# Designing a nanobody against an Hsp90 ATPase activator homologue

The target is the Activator of Hsp90 ATPase homologue 1/2-like C-terminal domain-containing protein from Bacteroidota.

Target sequence: MIVTGDHLFTNTMKDFTKYYIIPAQPAEIYIALTNPATIQLWTGQKADMSTVPGSEFSLWNDSIAGRNIEFEDGKKIVQEWYFGDQEEESIVTIKLHPHKSGTSVELRHTNIPDSEFEDIVEGWDEVYFGSLLEFYDEE

Starting nanobody, numbered sequentially rather than by an antibody scheme: QWQLVESGGGLVQAGGSLRLSCTASGFRIIRFDLGWYRQTAGNEREWVAFIYVLGRIKYADSVKGRFTISRDNAKNTVYLQMNSLKPEDTAVYYCAARYVKTGRESWGQGTPVTVSS

In silico complex, binder last:
Amino acid sequence: MIVTGDHLFTNTMKDFTKYYIIPAQPAEIYIALTNPATIQLWTGQKADMSTVPGSEFSLWNDSIAGRNIEFEDGKKIVQEWYFGDQEEESIVTIKLHPHKSGTSVELRHTNIPDSEFEDIVEGWDEVYFGSLLEFYDEE
Amino acid sequence: QWQLVESGGGLVQAGGSLRLSCTASGFRIIRFDLGWYRQTAGNEREWVAFIYVLGRIKYADSVKGRFTISRDNAKNTVYLQMNSLKPEDTAVYYCAARYVKTGRESWGQGTPVTVSS
């Protein structure tokens, strides 16, 4: 619905792309993102995950949930993330590129409501990839 | 020390609206799932709405379409916009936060809401 006058449009969506360098090999990171026992190690919380296309997943004790779409072993993960109370598909694509320091992880997240965009980007940095970086980081 | 402070409760006529706020201190809400519960005298606390890290939202069936939860990480605050209020919405409303890494919870002191018929 579009409301004229001083009201904001409520259906604006944005896409987000960012790269993260993680000091681990692509195959290790693929396992860390797809194996529920390994997910529990870097998140500290219960996870439900498989590599069956169409399967549902849950991360951080159901704080993040969605449906798996596509897997390419050691290289790519595509998921729909259940997001807000909207019906539009929010698609997360993670690609793993070899890098001399480990892996360059390419994150693309589509169809993010504009009103949530800055908080979601911060969540990727601080919670999701922040936790994964801490797991692999040596003090 | 972790604290949550609710505000915005009060007395309102049926059909009216209220906006509850919950501001955190001692921690940054970005790493937390946040939610609202409510409780009437002599009853167990019931879940109302949650907003999770990275944007997932859930509502109790009794409030869907009438209540809206939102968060503002920059203000360290979570909100509950309550529209089309009914007498059965009368309760003390509690803000809750759950740290995603450990599951540790923090609760506010509650803010009373009374909806008159």

Every structure and outcome here is a computed prediction, and none has been confirmed by experiment.

## The CDR loops across the target surface

Problem: Is the R31Y/I57K/G103N variant better, worse or the same as the starting nanobody for binding the target?

Solution: Better, as predicted, and all three substitutions carry forward. In CDR1, Y31 replaces a salt bridge to target E126 with a hydrogen bond and packs against target E126 and V127, while binder R28 takes over the bridge. In CDR2, K57 turns a marginal contact into a salt bridge with target E116 and a backbone hydrogen bond with target F83. In CDR3, N103 adds an amide that hydrogen-bonds to target Q45 and N61. The credit cannot be apportioned.

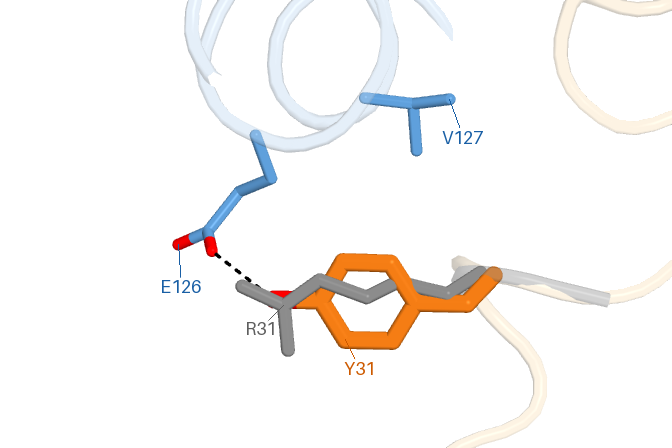
R31Y beside target E126 and V127, with the old side chain gray, the new one orange and target residues blue. Each close-up shows one of several predicted models, with close polar atoms joined by dashes; the text follows the consensus of the predictions, so the two can differ.

Problem: Is Y52R/G55I/R56I going to bind worse than the best design so far?

Solution: Yes, far worse in the prediction, with no reliable pose. Binder Y52 had rested against target S63, and binder R56 had formed a salt bridge with target D62, which isoleucine cannot do. Replacing binder G55 may also crowd target F83 and I120.

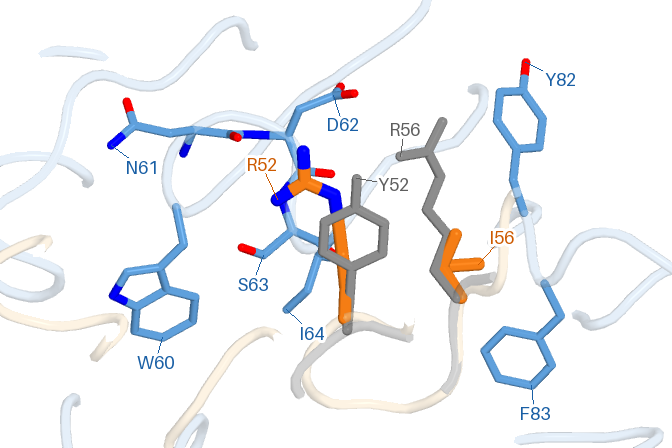
R56I and Y52R, laid onto the earlier pose, near target D62, S63 and Y82.

Problem: Does D33E/L54Y disrupt the binder's association with the target?

Solution: Yes, modelled association is severely disrupted, and the placement becomes uncertain. Binder L54 had nestled among target I64, W81, I120, G123, W124 and Y128, a hydrophobic pocket that may be too tight for tyrosine. Lengthening binder D33 could also spoil its hydrogen bond to target S63.

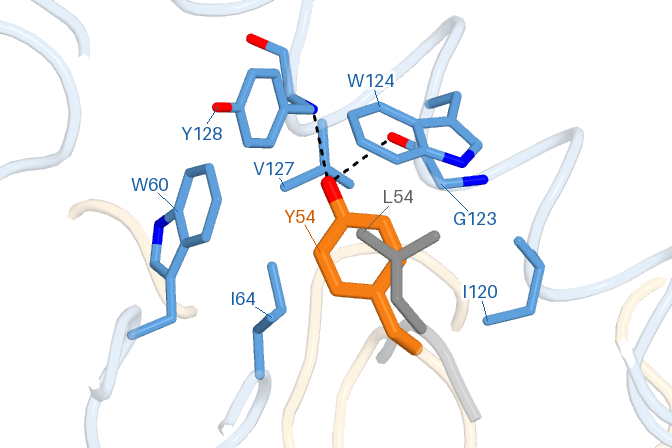
L54Y among target I64, I120, W124 and Y128.

Problem: How would you describe the impact of Y31F/D33S/Y52P on binding?

Solution: Negative, according to the prediction. The pose shifts, and binder F31, lacking the hydroxyl, lies against target E122 instead of bonding to target E126. Binder S33 loses the hydrogen bond to target S63, although binder P52 still touches that serine and binder V53 gains a backbone bond to it. The new contacts apparently do not repay the losses.

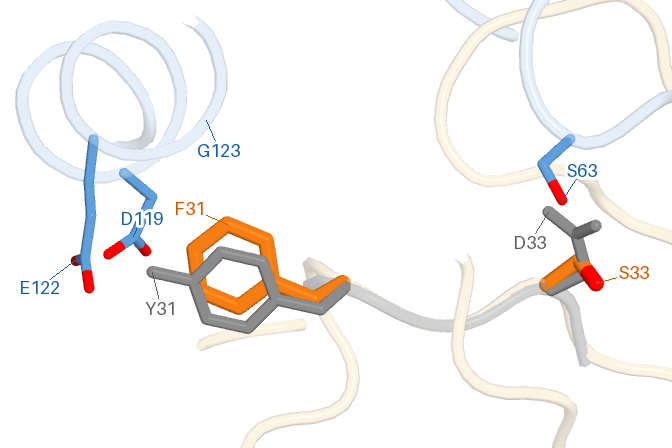
Y31F and D33S near target S63 and E122, with the old binder laid onto the new pose.

Problem: Is it true that R28K/L54H/R98T would leave binding unaffected?

Solution: No, predicted binding drops sharply, and no trustworthy pose emerges. Lysine keeps the charge that paired binder R28 with target E126, and binder R98 had only grazed target N61 and S63. Suspicion therefore falls on L54H, which offers a polar ring to the hydrophobic pocket.

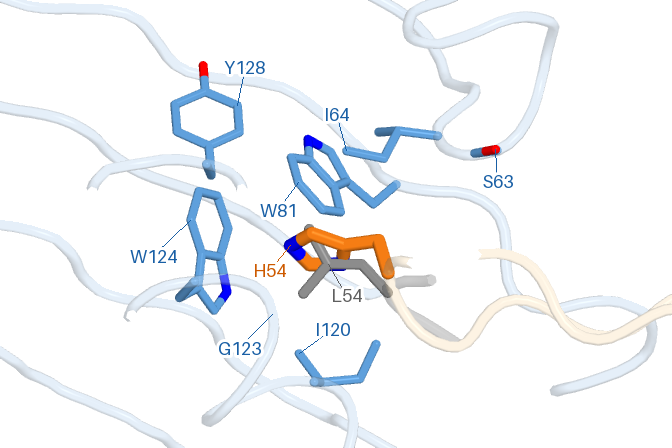
L54H among target I64, W81, I120 and W124.

Problem: Classify the effect of Y52Q/K101D on affinity: enhancing, neutral or detrimental?

Solution: Strongly detrimental, as computed, with the pose unresolved. Glutamine removes the binder's ring beside target S63. Binder K101 had bonded to target Q45 through its backbone, which aspartate could also do, but a negative charge may be unwelcome near target E134.

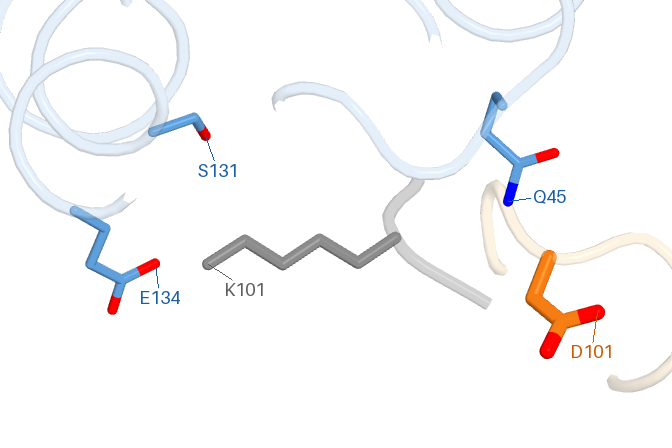
K101D, laid onto the earlier pose, near target Q45, S131 and E134.

Problem: Is I30H/Y31K better, worse or the same as the best design so far?

Solution: Worse, the prediction says. Binder H30 keeps isoleucine's contacts with target E122 and E126 but not G123. Binder K31 hardly reaches target E126 and V127, where tyrosine had packed, and binder R28 loses its salt bridge. A positive charge seems a poor substitute for the ring and hydroxyl, even beside an acidic helix.

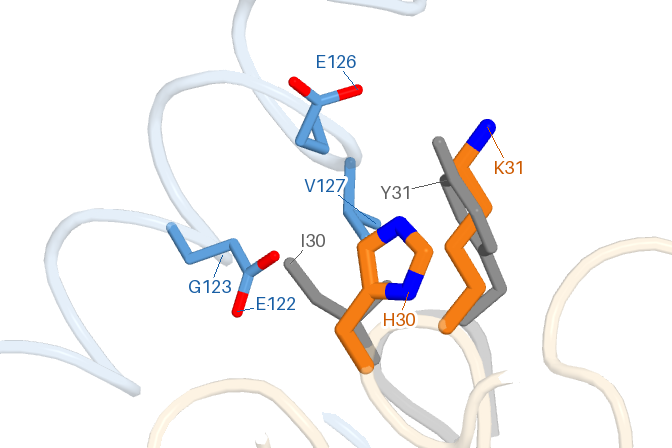
I30H and Y31K beside target E122, G123, E126 and V127.

## CDR2 and the neighbouring loops

Problem: Is the R56E/K57N/N103Y variant going to bind the target worse?

Solution: Yes, it is expected to bind far worse, and it finds no dependable pose. Binder R56 and K57 had paired with target D62 and E116, so reversing one charge and removing the other probably costs both salt bridges. Tyrosine also replaces the binder amide that bonded to target Q45 and N61.

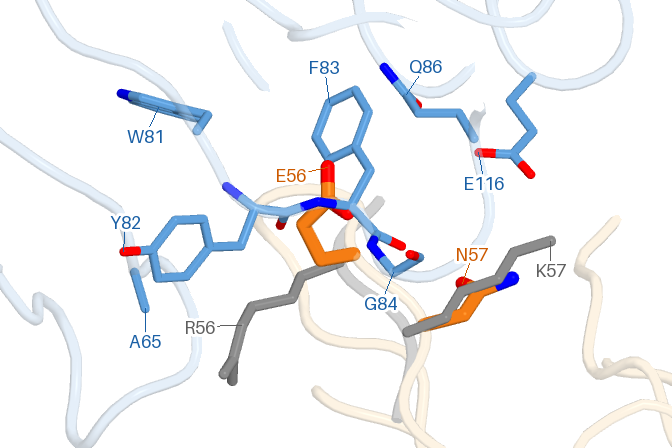
R56E and K57N, laid onto the earlier pose, near target Y82, F83 and E116.

Problem: Does V53A/G55A disrupt association with the target?

Solution: Yes, predicted association suffers greatly. Both positions had made only glancing contact; now binder A53 forms a backbone hydrogen bond to target S63, and binder A55 presses against target I120. However, binder L54 loses its packing with target I120 and W124, and binder K57 loses its backbone bond to target F83. The added methyl group may prop the loop away from the pocket, so always check what a new contact costs its neighbours.

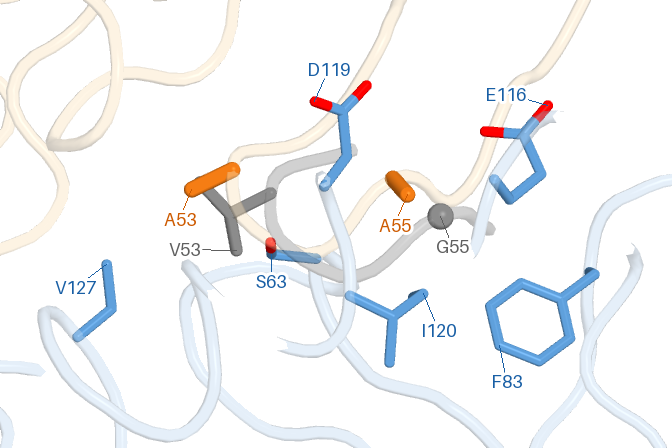
G55A and V53A near target S63, I120 and V127.

Problem: What impact would you expect G55I/N103K to have on binding?

Solution: A strongly negative one in the model, which cannot place the binder reliably. Isoleucine adds bulk where binder G55 had just brushed target F83, E116 and I120, again suggesting limited room. Lysine may also fail to reproduce the hydrogen bonds from binder N103 to target Q45 and N61.

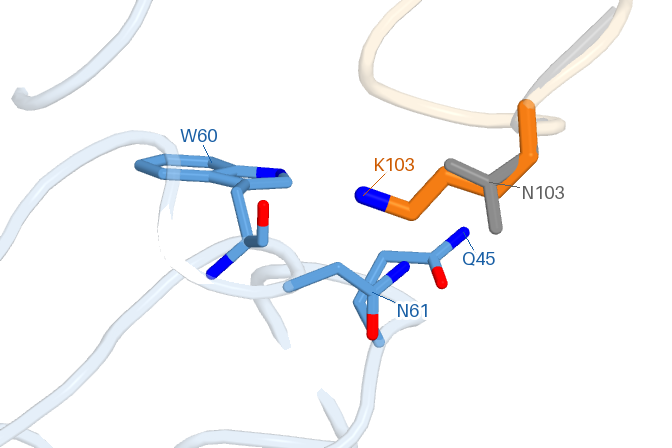
N103K, laid onto the earlier pose, near target Q45, W60 and N61.

Problem: Would Y52N/V100S leave binding unaffected?

Solution: No, computed binding falls steeply, leaving the pose in doubt. Binder Y52 had leaned on target S63, and binder V100 on target W60. Two smaller, polar side chains probably cover these residues less well, with serine a poor partner for tryptophan's broad nonpolar face.

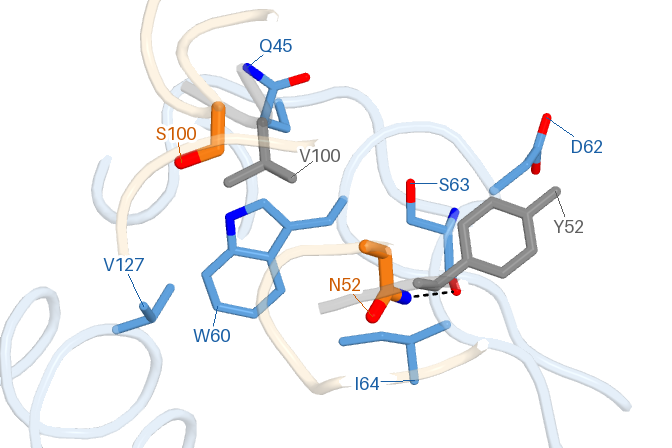
V100S and Y52N near target W60 and S63.

Problem: Is R28S/Y52S/R56K enhancing, neutral or detrimental for affinity?

Solution: Highly detrimental to predicted affinity, with no settled pose. The serines remove the binder's charge beside target E126 and its ring beside target S63. Lysine stays positive but may not match the way binder R56 both bonded to target D62 and lay against target A65 and Y82.

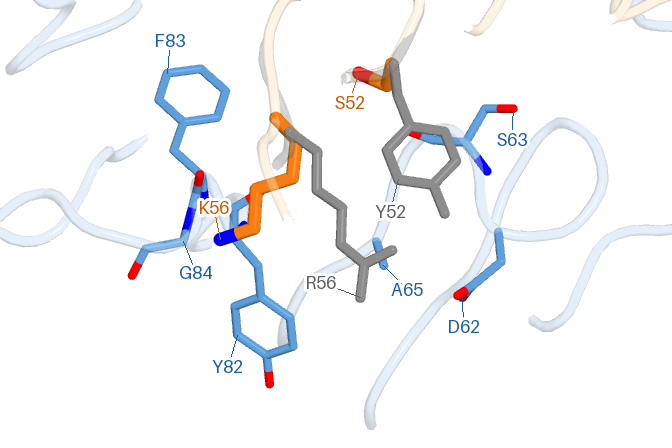
R56K and Y52S, laid onto the earlier pose, near target D62, S63, A65 and Y82.

Problem: Does I30Y/Y52L/L54K bind better, worse or the same as the best design so far?

Solution: Far worse, as modelled, and its contacts cannot be trusted. Burying lysine's charge in the pocket that held binder L54 is the likeliest cause. The other substitutions may also disturb packing against target E122, G123, E126 and S63.

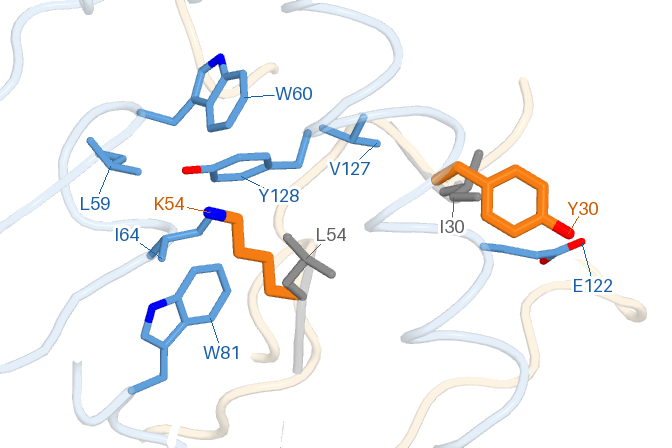
L54K and I30Y, laid onto the earlier pose, near target I64, W81, E122 and Y128.

Problem: Is R56Y/K58R/Y59F going to bind worse?

Solution: Yes, much worse by prediction, without a credible pose. Tyrosine cannot replace the salt bridge from binder R56 to target D62, a residue that binder K58 had scarcely touched. Binder Y59, which had rested against target D85, also loses its hydroxyl. Either loss could contribute.

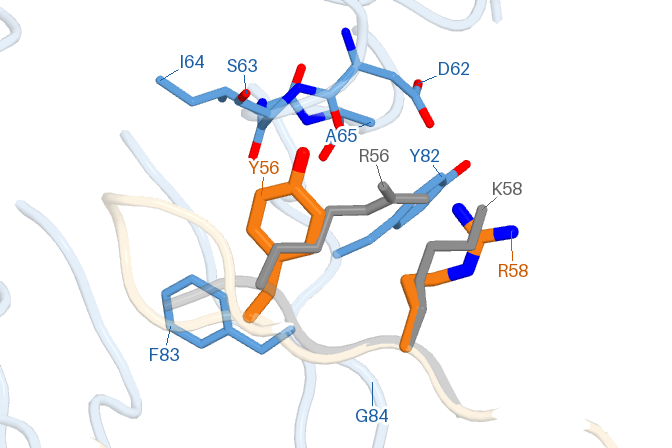
R56Y and K58R, laid onto the earlier pose, near target D62, A65 and Y82.

## Around CDR1 and CDR3

Problem: Does Y31R/K101R disrupt the binder's association with the target?

Solution: Yes, computed association is badly disrupted, and no clear pose remains. Arginine removes the binder ring that covered target E126 and V127, while K101R keeps the charge at a position whose backbone bonded to target Q45. These contacts do not explain so large a drop, since the starting nanobody also has R31.

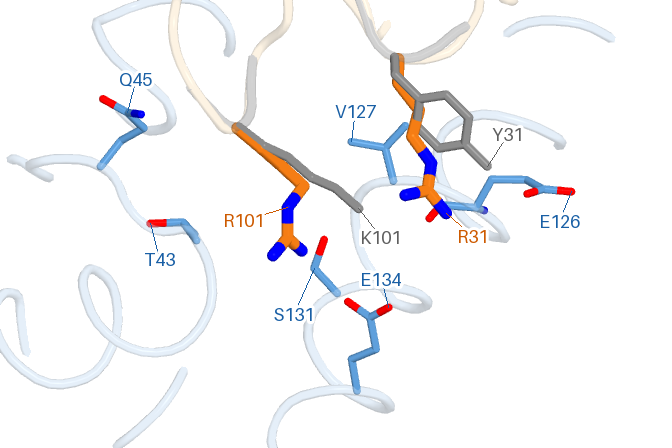
K101R and Y31R, laid onto the earlier pose, near target Q45, E126, V127 and E134.

Problem: How would you describe the impact of I30V/F32N on binding?

Solution: Positive in the prediction, and both substitutions join the best design so far. The smaller binder V30 still meets target E122 and E126 but no longer G123, and binder position 32 makes no consistent target contact before or after. Binder N73 and R98 gain hydrogen bonds to target E122 and S63, respectively, while binder R28 loses its bridge to target E126. The benefit may be indirect, through how CDR1 settles.

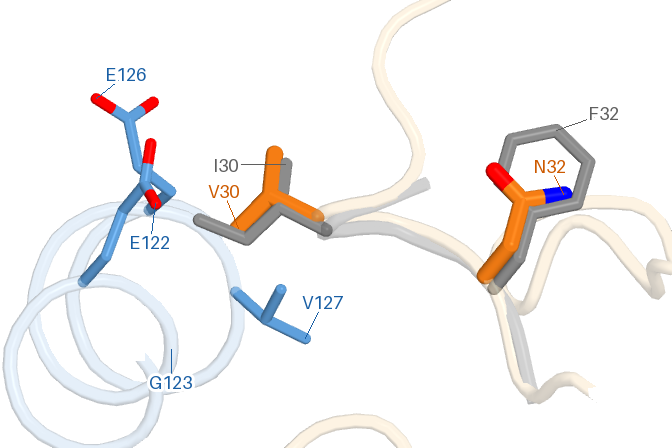
I30V and F32N with target E122, G123, E126 and V127.

Problem: Is it true that Y52T/K101H/R104E would leave binding unaffected?

Solution: No, predicted binding rises, and all three substitutions are kept. Binder T52 retains the packing against target S63 and adds a hydrogen bond to its backbone. Binder H101 keeps the backbone bond to target Q45 and gains packing against target W60. Neither arginine nor glutamate at binder position 104 contacts the target steadily. This step shows that the ring of binder Y52 is dispensable here. Threonine's branched shape and hydroxyl may suit the site, or earlier replacements may have suffered from their accompanying substitutions.

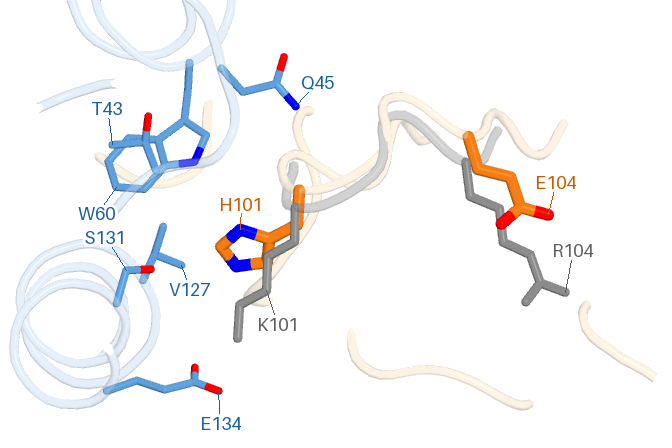
K101H and R104E with target Q45, W60 and E134.

## The whole interface

The best design overall carries I30V/Y52T/I57K together with R31Y/F32N and K101H/G103N/R104E. It is predicted to bind far better than the start, with a confidently modelled interface.

Final sequence: QWQLVESGGGLVQAGGSLRLSCTASGFRIVYNDLGWYRQTAGNEREWVAFITVLGRKKYADSVKGRFTISRDNAKNTVYLQMNSLKPEDTAVYYCAARYVHTNEESWGQGTPVTVSS

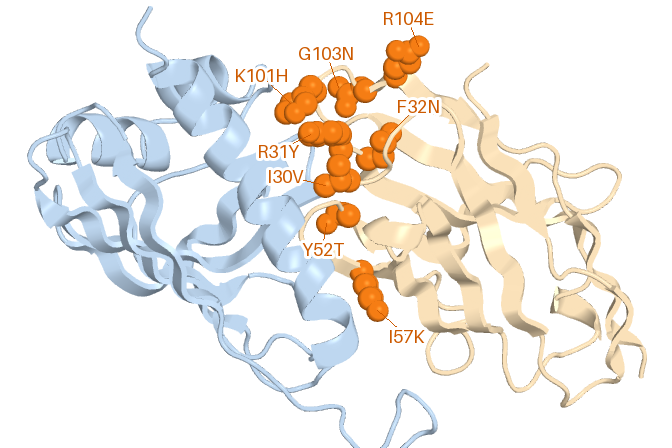
The final complex, with the target pale blue, the binder pale orange and side chains that differ from the start as orange spheres.

The predictions favor a binder anchored by CDR2, with L54 in the target's hydrophobic pocket and tiny G55 beside it. They favor positive side chains at binder R56, facing target D62, and binder K57, facing target D85 and E116. Short polar residues, binder D33 and T52, hydrogen-bond to target S63.

On the flanks, they favor compact V30 and aromatic, hydrogen-bonding Y31 from the binder against the helix bearing target E122, E126 and V127. In CDR3, binder V100 and H101 cover target W60, while the amide of binder N103 reaches target Q45 and N61.

They disfavor bulky, polar or charged replacements for binder L54, any added side chain at G55, loss of R56, and replacement of Y31 or N103. Because every step changes several residues, each of these preferences remains an inference.